Scientist: The target is a Chitinophaga response regulator transcription factor, possibly just one domain: MKRILVIEDDLLMIHVVELIIQKEGHHADLAYNGKEAAMLLGTYDYDLVIADLKLPFPYLDDLSAQLRNQRARRPMPVILVLPAYFVMDSISSWFGMEAEEIIIRPFSPVELTSKIQALLN

The starting nanobody is: QVQLVESGGGSVQAGGSLRLSCAASGYSLSDLSIGWFRQAPGKEREGVAALLPKYGLTYYADSVKGRFTVSLDNAKNTVYLQMNSLKPEDTALYYCAATKRRLVGSLKPEDYDYWGQGTQVTVSA

The two are predicted to dock like this:
């Protein structure tokens, strides 16, 4: 059983992702914004982070710094979820972040499950 | 080993255009994180544009946004930087850089492992 952080502000999508994680036999902590994500990252160690980049810009700076700090201590793969039209400079706090996987919206449950399985082996 | 060779630099009047090329060998550019950088005399090397071709992602520094465009020709294993509406402050030595790491739009030179020798761009008032 692994511990996974899901960062997503869409109430339906976050629970769809939670169900996918639970079906794979893992525990999901849910963060609806960057502030909650930063608090959880300060409290728990995670085996995987799934982050959706449509989060408000000010919270991305804090979140990015905490993700980098955790990745410096131990392996913590990151899946970044980006919109198809997303070539925006508004995600500057993610610049230089190494991601183990990137998923472009829209994505299927099968695609997400496959990425989770590959990263948590 | 990834090898990068820039070309297409030169002198142009303000308001003009230039197209830089970065030809790669030893690895497919479509599988790399790619950046364009520049260094003006007496200044630090700064990021201009970043490209993550596998995902169709592009990013630009604020100073060039709307004027510069990146593109990739997979058949020629070459990335291009189209520079329009050039200004004297765009005068610099321009570099193409790459890394095998999957980076999200990095404009930081320290994130890149492979570098070309650079091509000079000079914009006259």
């Amino acid at each position: 059983m692994k511990r996974i952080l899901v960062i997503e502000d869409d109430l339906l999508m976050i629970h769809v992702v939670e169900l996918i994680i639970q079906k794979e036999g893992h525990h999901a902590d849910l963060a609806y914004n960057g502030k909650e994500a930063a608090m959880l990252l300060g409290t728990y160690d995670y085996d995987l982070v799934i982050a959706d980049l449509k989060l408000p810009f000010p919270y991305l700076d804090d979140l990015s710094a905490q993700l980098r700090n955790q990745r410096a201590r131990r392996p913590m793969p990151v899946i970044l979820v980006l919109p198809a039209y997303f070539v925006m400079d508004s995600i500057s706090s993610w610049f230089g972040m190494e991601a183990e996987e990137i998923i472009i919206r829209p994505f299927s449950p099968v695609e997400l499950t496959s990425k989770i399985q590959a990263l948590l082996n | 080993q990834v090898q990068l060779v820039e070309s297409g630099g030169g002198s142009v009047q303000a308001g003009g255009s230039l197209r830089l090329s970065c030809a790669a060998s030893g690895y497919s550019l479509s599988d790399l994180s790619i950046g364009w950088f520049r260094q003006a005399p007496g200044k630090e090397r700064e990021g201009v544009a970043a490209l993550l071709p596998k995902y169709g992602l592009t990013y630009y520094a604020d100073s060039v946004k709307g004027r510069f465009t990146v593109s990739l020709d997979n058949a020629k294993n070459t990335v291009y930087l189209q520079m329009n509406s050039l200004k004297p402050e765009d005068t610099a030595l321009y570099y193409c850089a790459a890394t095998k790491r999957r980076l999200v739009g990095s404009l930081k030179p320290e994130d890149y492992d492979y570098w070309g020798q650079g091509t000079q761009v000079t914009v006259s008032a």

How does it sit?

Colleague: Structures and outcomes here are all computed, not measured. With each chain numbered sequentially, the binder's CDR2 residues Y55, L57 and Y59 cover target I102, L82, M88, I91 and F95. CDR3 runs along target G96 to E101, making backbone hydrogen bonds. Binder K65 forms a salt bridge with target D89.

Scientist: What does T58L do in the binder's CDR2?

Colleague: T58 only grazes target V87. The replacement scores level with the start and is dropped. Leucine merely brushes target F86 and M88, probably burying little.

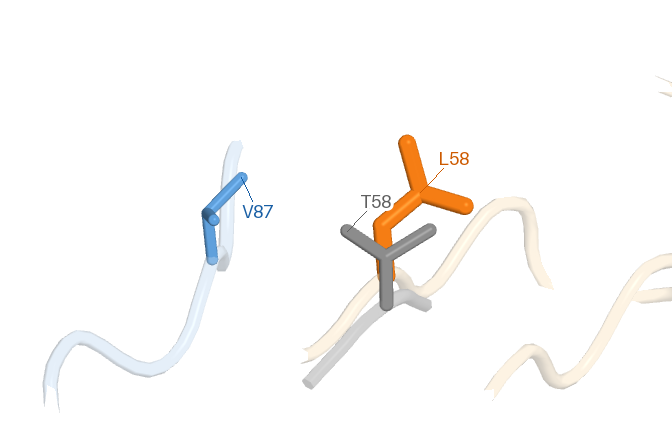
T58L near target V87, with the old side chain gray, the new one orange and target residues blue. The close-ups each come from a single predicted structure, whose polar contacts are dashed; the discussion ignores those that don't recur across predictions.

Scientist: And R101L+L103F in CDR3?

Colleague: Both original residues rest against target E98. The modelled interaction gets weaker. No reliable pose emerges, and neither replacement can be blamed alone.

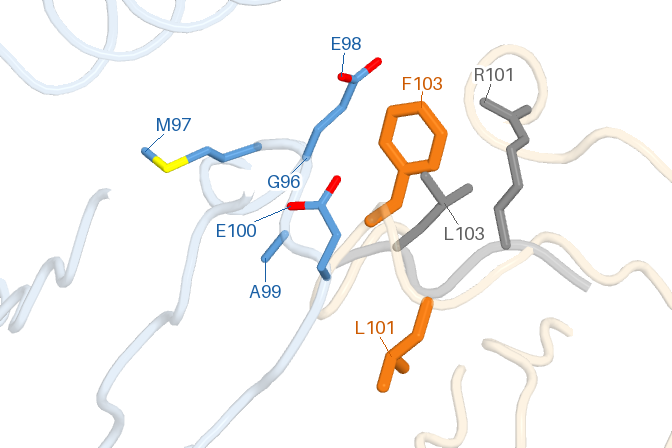
R101L+L103F beside target G96 to E100.

Scientist: What about V104K?

Colleague: Binder V104 touches target L80 and forms backbone hydrogen bonds with G96 and M97. Lysine is predicted to impair binding. Its placement is uncertain, but a charge may suit this greasy spot poorly.

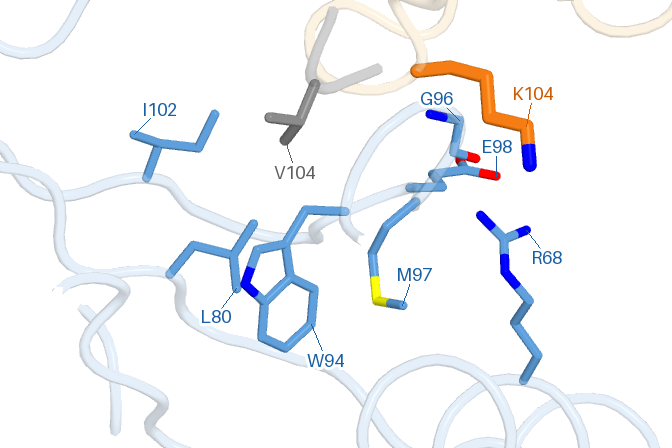
V104K overlaid on the earlier pose, near target L80, W94 and M97.

Scientist: What happens with D111N?

Colleague: D111, in CDR3, lightly touches target G96. The variant scores below the start, with no dependable pose. So faint a contact doesn't explain why removing the charge matters.

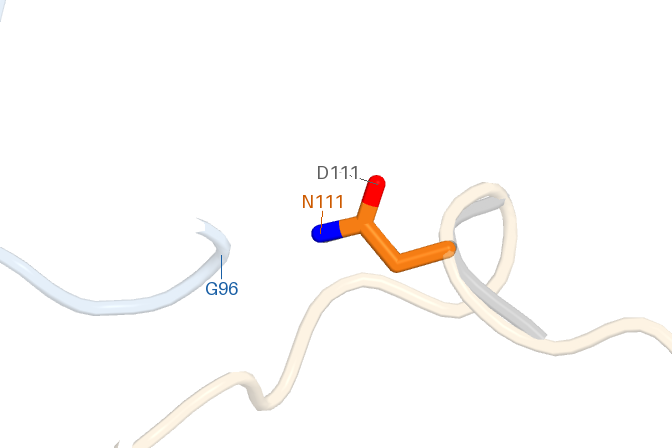
D111N overlaid on the earlier pose, near target G96.

Scientist: How does Y55F fare?

Colleague: Binder Y55 leans on target I102. The replacement is computed to be unfavorable. The pose is unresolved, but only the hydroxyl is removed, suggesting that it contributes.

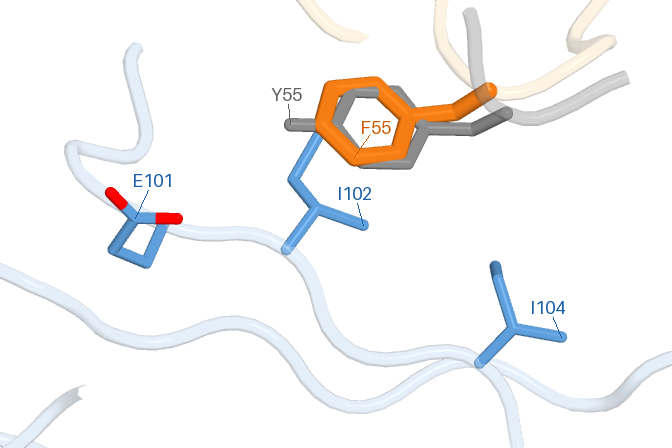
Y55F beside target E101, I102 and I104.

Scientist: And Y55M?

Colleague: This trades the ring against target I102 for a flexible chain. The modelled interface deteriorates, leaving no trustworthy pose. Since phenylalanine also falls short, hydrophobicity alone seems insufficient here.

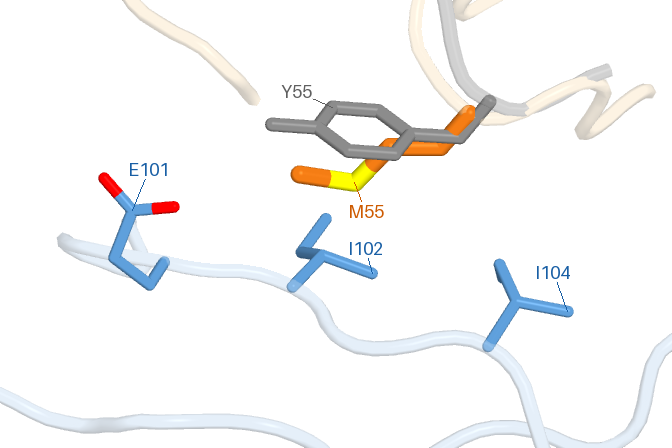
Y55M overlaid on the earlier pose, near target E101, I102 and I104.

Scientist: What does Y59R bring?

Colleague: Binder Y59 lies against target M88, I91 and F95. The variant scores far above the start and becomes the current lead. Arginine keeps the F95 contact and the pose shifts: binder R101 gains a salt bridge to target E98, binder R102 packs against target E101, and binder V104 reaches target W94. The benefit may come from this reseating of CDR3.

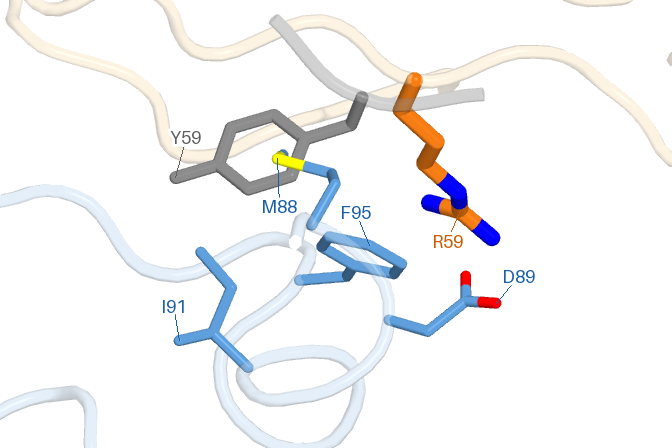
Y59R among target M88, D89, I91 and F95.

Scientist: Building on that, V104F?

Colleague: Binder V104 now nestles against target W94, F95 and M97. Phenylalanine scores below the current lead. It keeps the backbone bonds and touches target L80, L82, M88, I91, W94 and F95, but wider contact need not mean better fit; the ring may crowd the pocket.

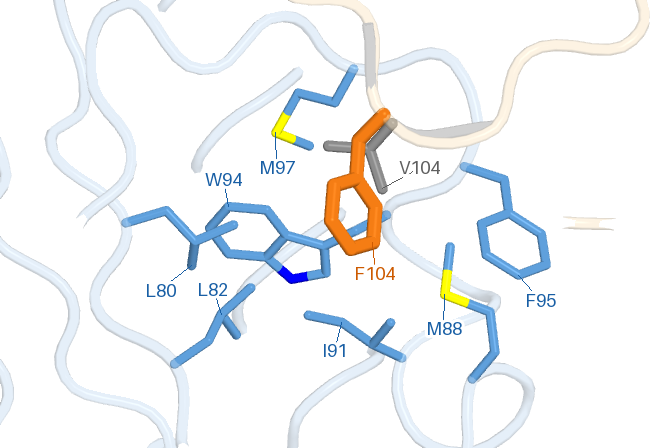
V104F among target L80, L82, M88, I91, W94 and F95.

Scientist: How about I34L+V104L?

Colleague: I34, in CDR1, has no consistent target contact, while V104 occupies that pocket. Predicted binding is essentially unchanged, so neither is kept. Binder L34 makes no lasting contact either; L104 meets target L80 and W94, with its backbone bonds intact. Leucine seems tolerated, though this round doesn't isolate it.

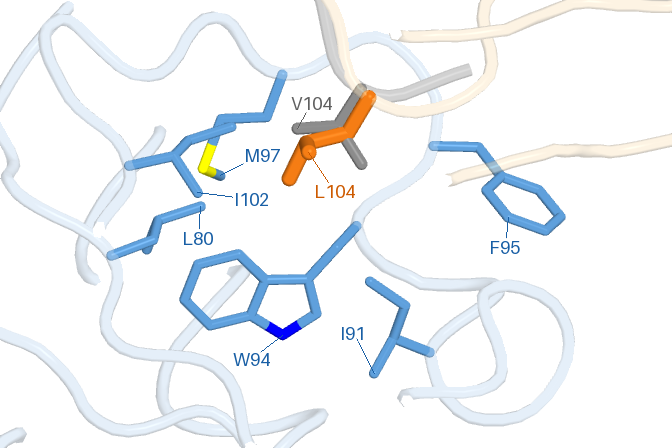
V104L among target L80, W94, F95 and M97.

Scientist: And V104Y?

Colleague: Again the valine against target W94, F95 and M97 is replaced. The modelled interaction gets much weaker, and no convincing pose forms. Tyrosine may combine phenylalanine's bulk with a hydroxyl that is costly to bury.

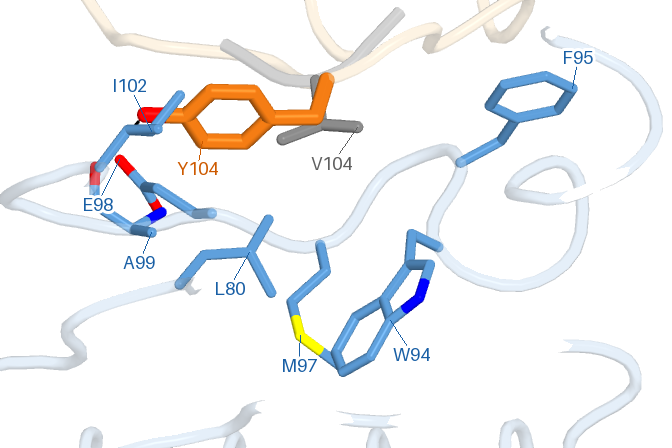
V104Y near target L80, W94, F95 and M97.

Scientist: What about its neighbor, with G105H?

Colleague: Binder G105 skims target F95 and G96. Histidine is predicted to impair binding severely. With no settled pose, I can only infer that the loop needs glycine's small size or backbone freedom.

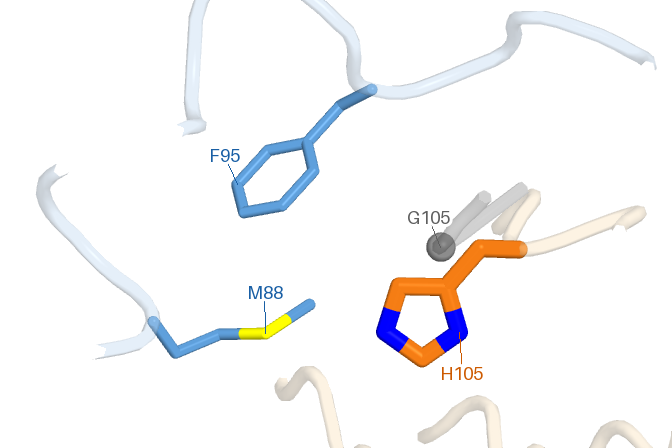
G105H overlaid on the earlier pose, near target M88 and F95.

Scientist: What comes of Y55G+L103V?

Colleague: Binder Y55 now covers target L82, I102 and I104, and binder L103 touches target E98. The pair scores far below the current lead and cannot be placed reliably. Losing the ring plausibly costs packing, but the two effects can't be separated.

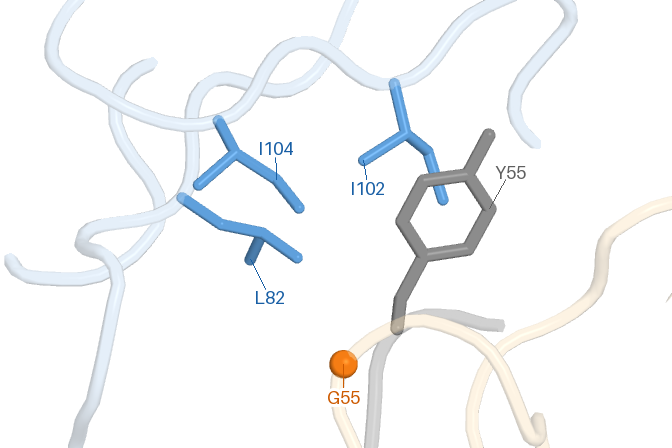
Y55G overlaid on the earlier pose, near target L82, I102 and I104.

Scientist: And V104I?

Colleague: The valine still sits against target W94, F95 and M97. The modelled interface improves, making Y59R+V104I the current lead. Isoleucine contacts target L80 and retains the backbone bonds. Binder R59 picks up target M88, although binder R101 loses its salt bridge to target E98. A slightly larger aliphatic group that keeps valine's branching near the backbone may fit best.

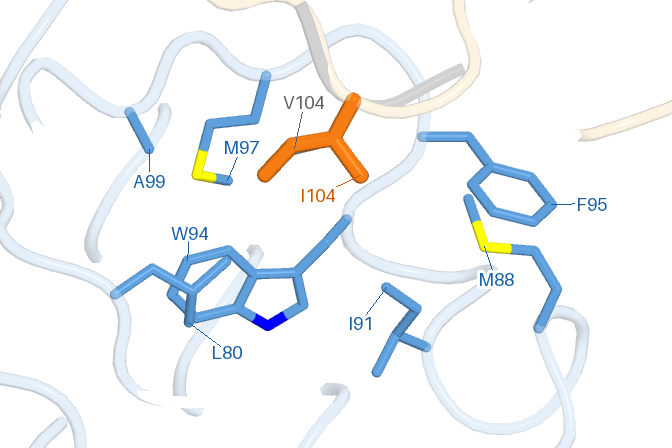
V104I among target L80, M88, W94 and M97.

Scientist: What does R59F do?

Colleague: Binder R59 rests on target M88 and F95. Phenylalanine is computed to be highly unfavorable. It touches the same residues, and binder I104 even gains target I102, so contacts don't explain the drop. With tyrosine also trailing arginine, charge or flexibility may matter.

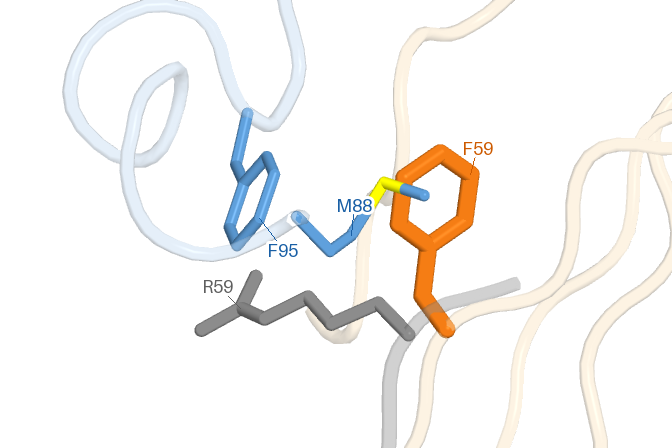
R59F beside target M88 and F95.

Scientist: How about S28T?

Colleague: S28, in CDR1, makes no stable target contact. The modelled interaction holds steady, and the current lead stays. Threonine doesn't engage the target either, probably explaining the tie.

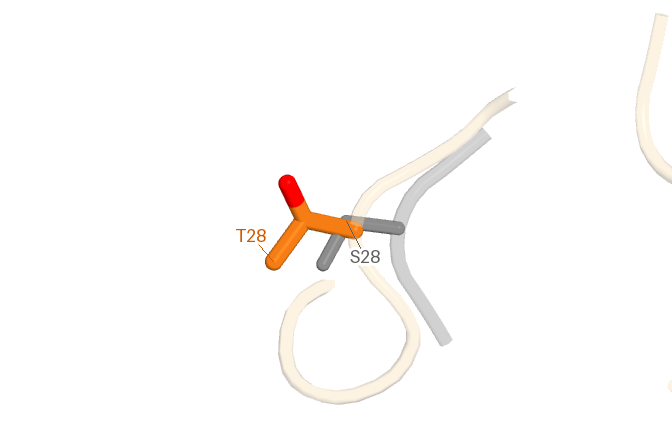
S28T, with no target residue close enough to draw.

Scientist: And R102K+K108G?

Colleague: Binder R102 hydrogen-bonds to the backbone of target A99 and E100, packs against E101 and I102, and forms a salt bridge with E101. Binder K108, initially near the like-charged target R68, now has no persistent contact. The pair is predicted to improve binding and is kept. K102 preserves arginine's contacts except the E100 bond, while G108 has no regular partner. Binder R101 regains its salt bridge to target E98, and binder I104 reaches target W94. CDR3 may settle more comfortably, but neither replacement earns the credit alone.

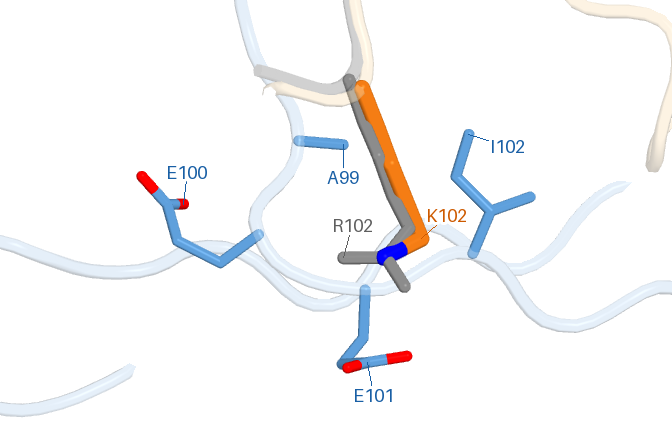
R102K beside target A99, E100, E101 and I102.

Scientist: Which design comes out best overall?

Colleague: Y59R+R102K+V104I+K108G scores far above the start, with a confidently predicted interface. Its sequence is: QVQLVESGGGSVQAGGSLRLSCAASGYSLSDLSIGWFRQAPGKEREGVAALLPKYGLTRYADSVKGRFTVSLDNAKNTVYLQMNSLKPEDTALYYCAATKRKLIGSLGPEDYDYWGQGTQVTVSA

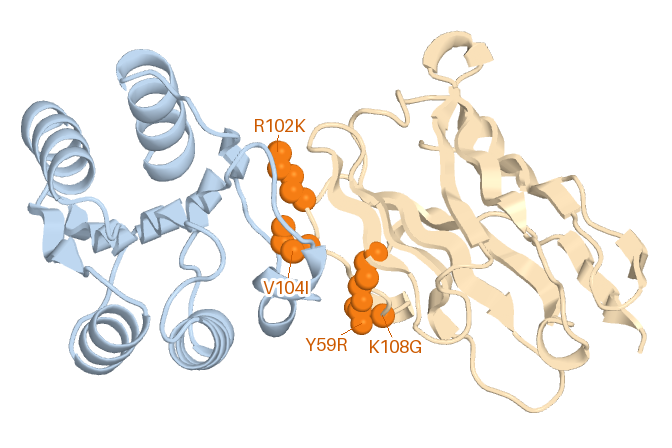
The final complex, target pale blue and binder pale orange, with side chains that differ from the start as orange spheres.

Scientist: So what does this target want from a binder?

Colleague: The predictions favor a CDR3 that pairs with the backbone of target G96, M97 and A99, with positive side chains at binder positions 101 and 102 facing target E98 and E101, and binder L103 resting on E98. Binder position 104 suits a medium aliphatic residue, preferably isoleucine, against target L80 and W94.

In CDR2, they favor tyrosine at 55 over target I102 and I104, and especially arginine at 59 beside target F95. The modelled interface also has binder L57 on target L82, F86 and M88, and binder K65 paired with target D89, though neither position is varied.

On the binder, the predictions argue against lysine or aromatic rings at 104, aromatic rings at 59, histidine in place of G105, asparagine in place of D111, and giving up Y55.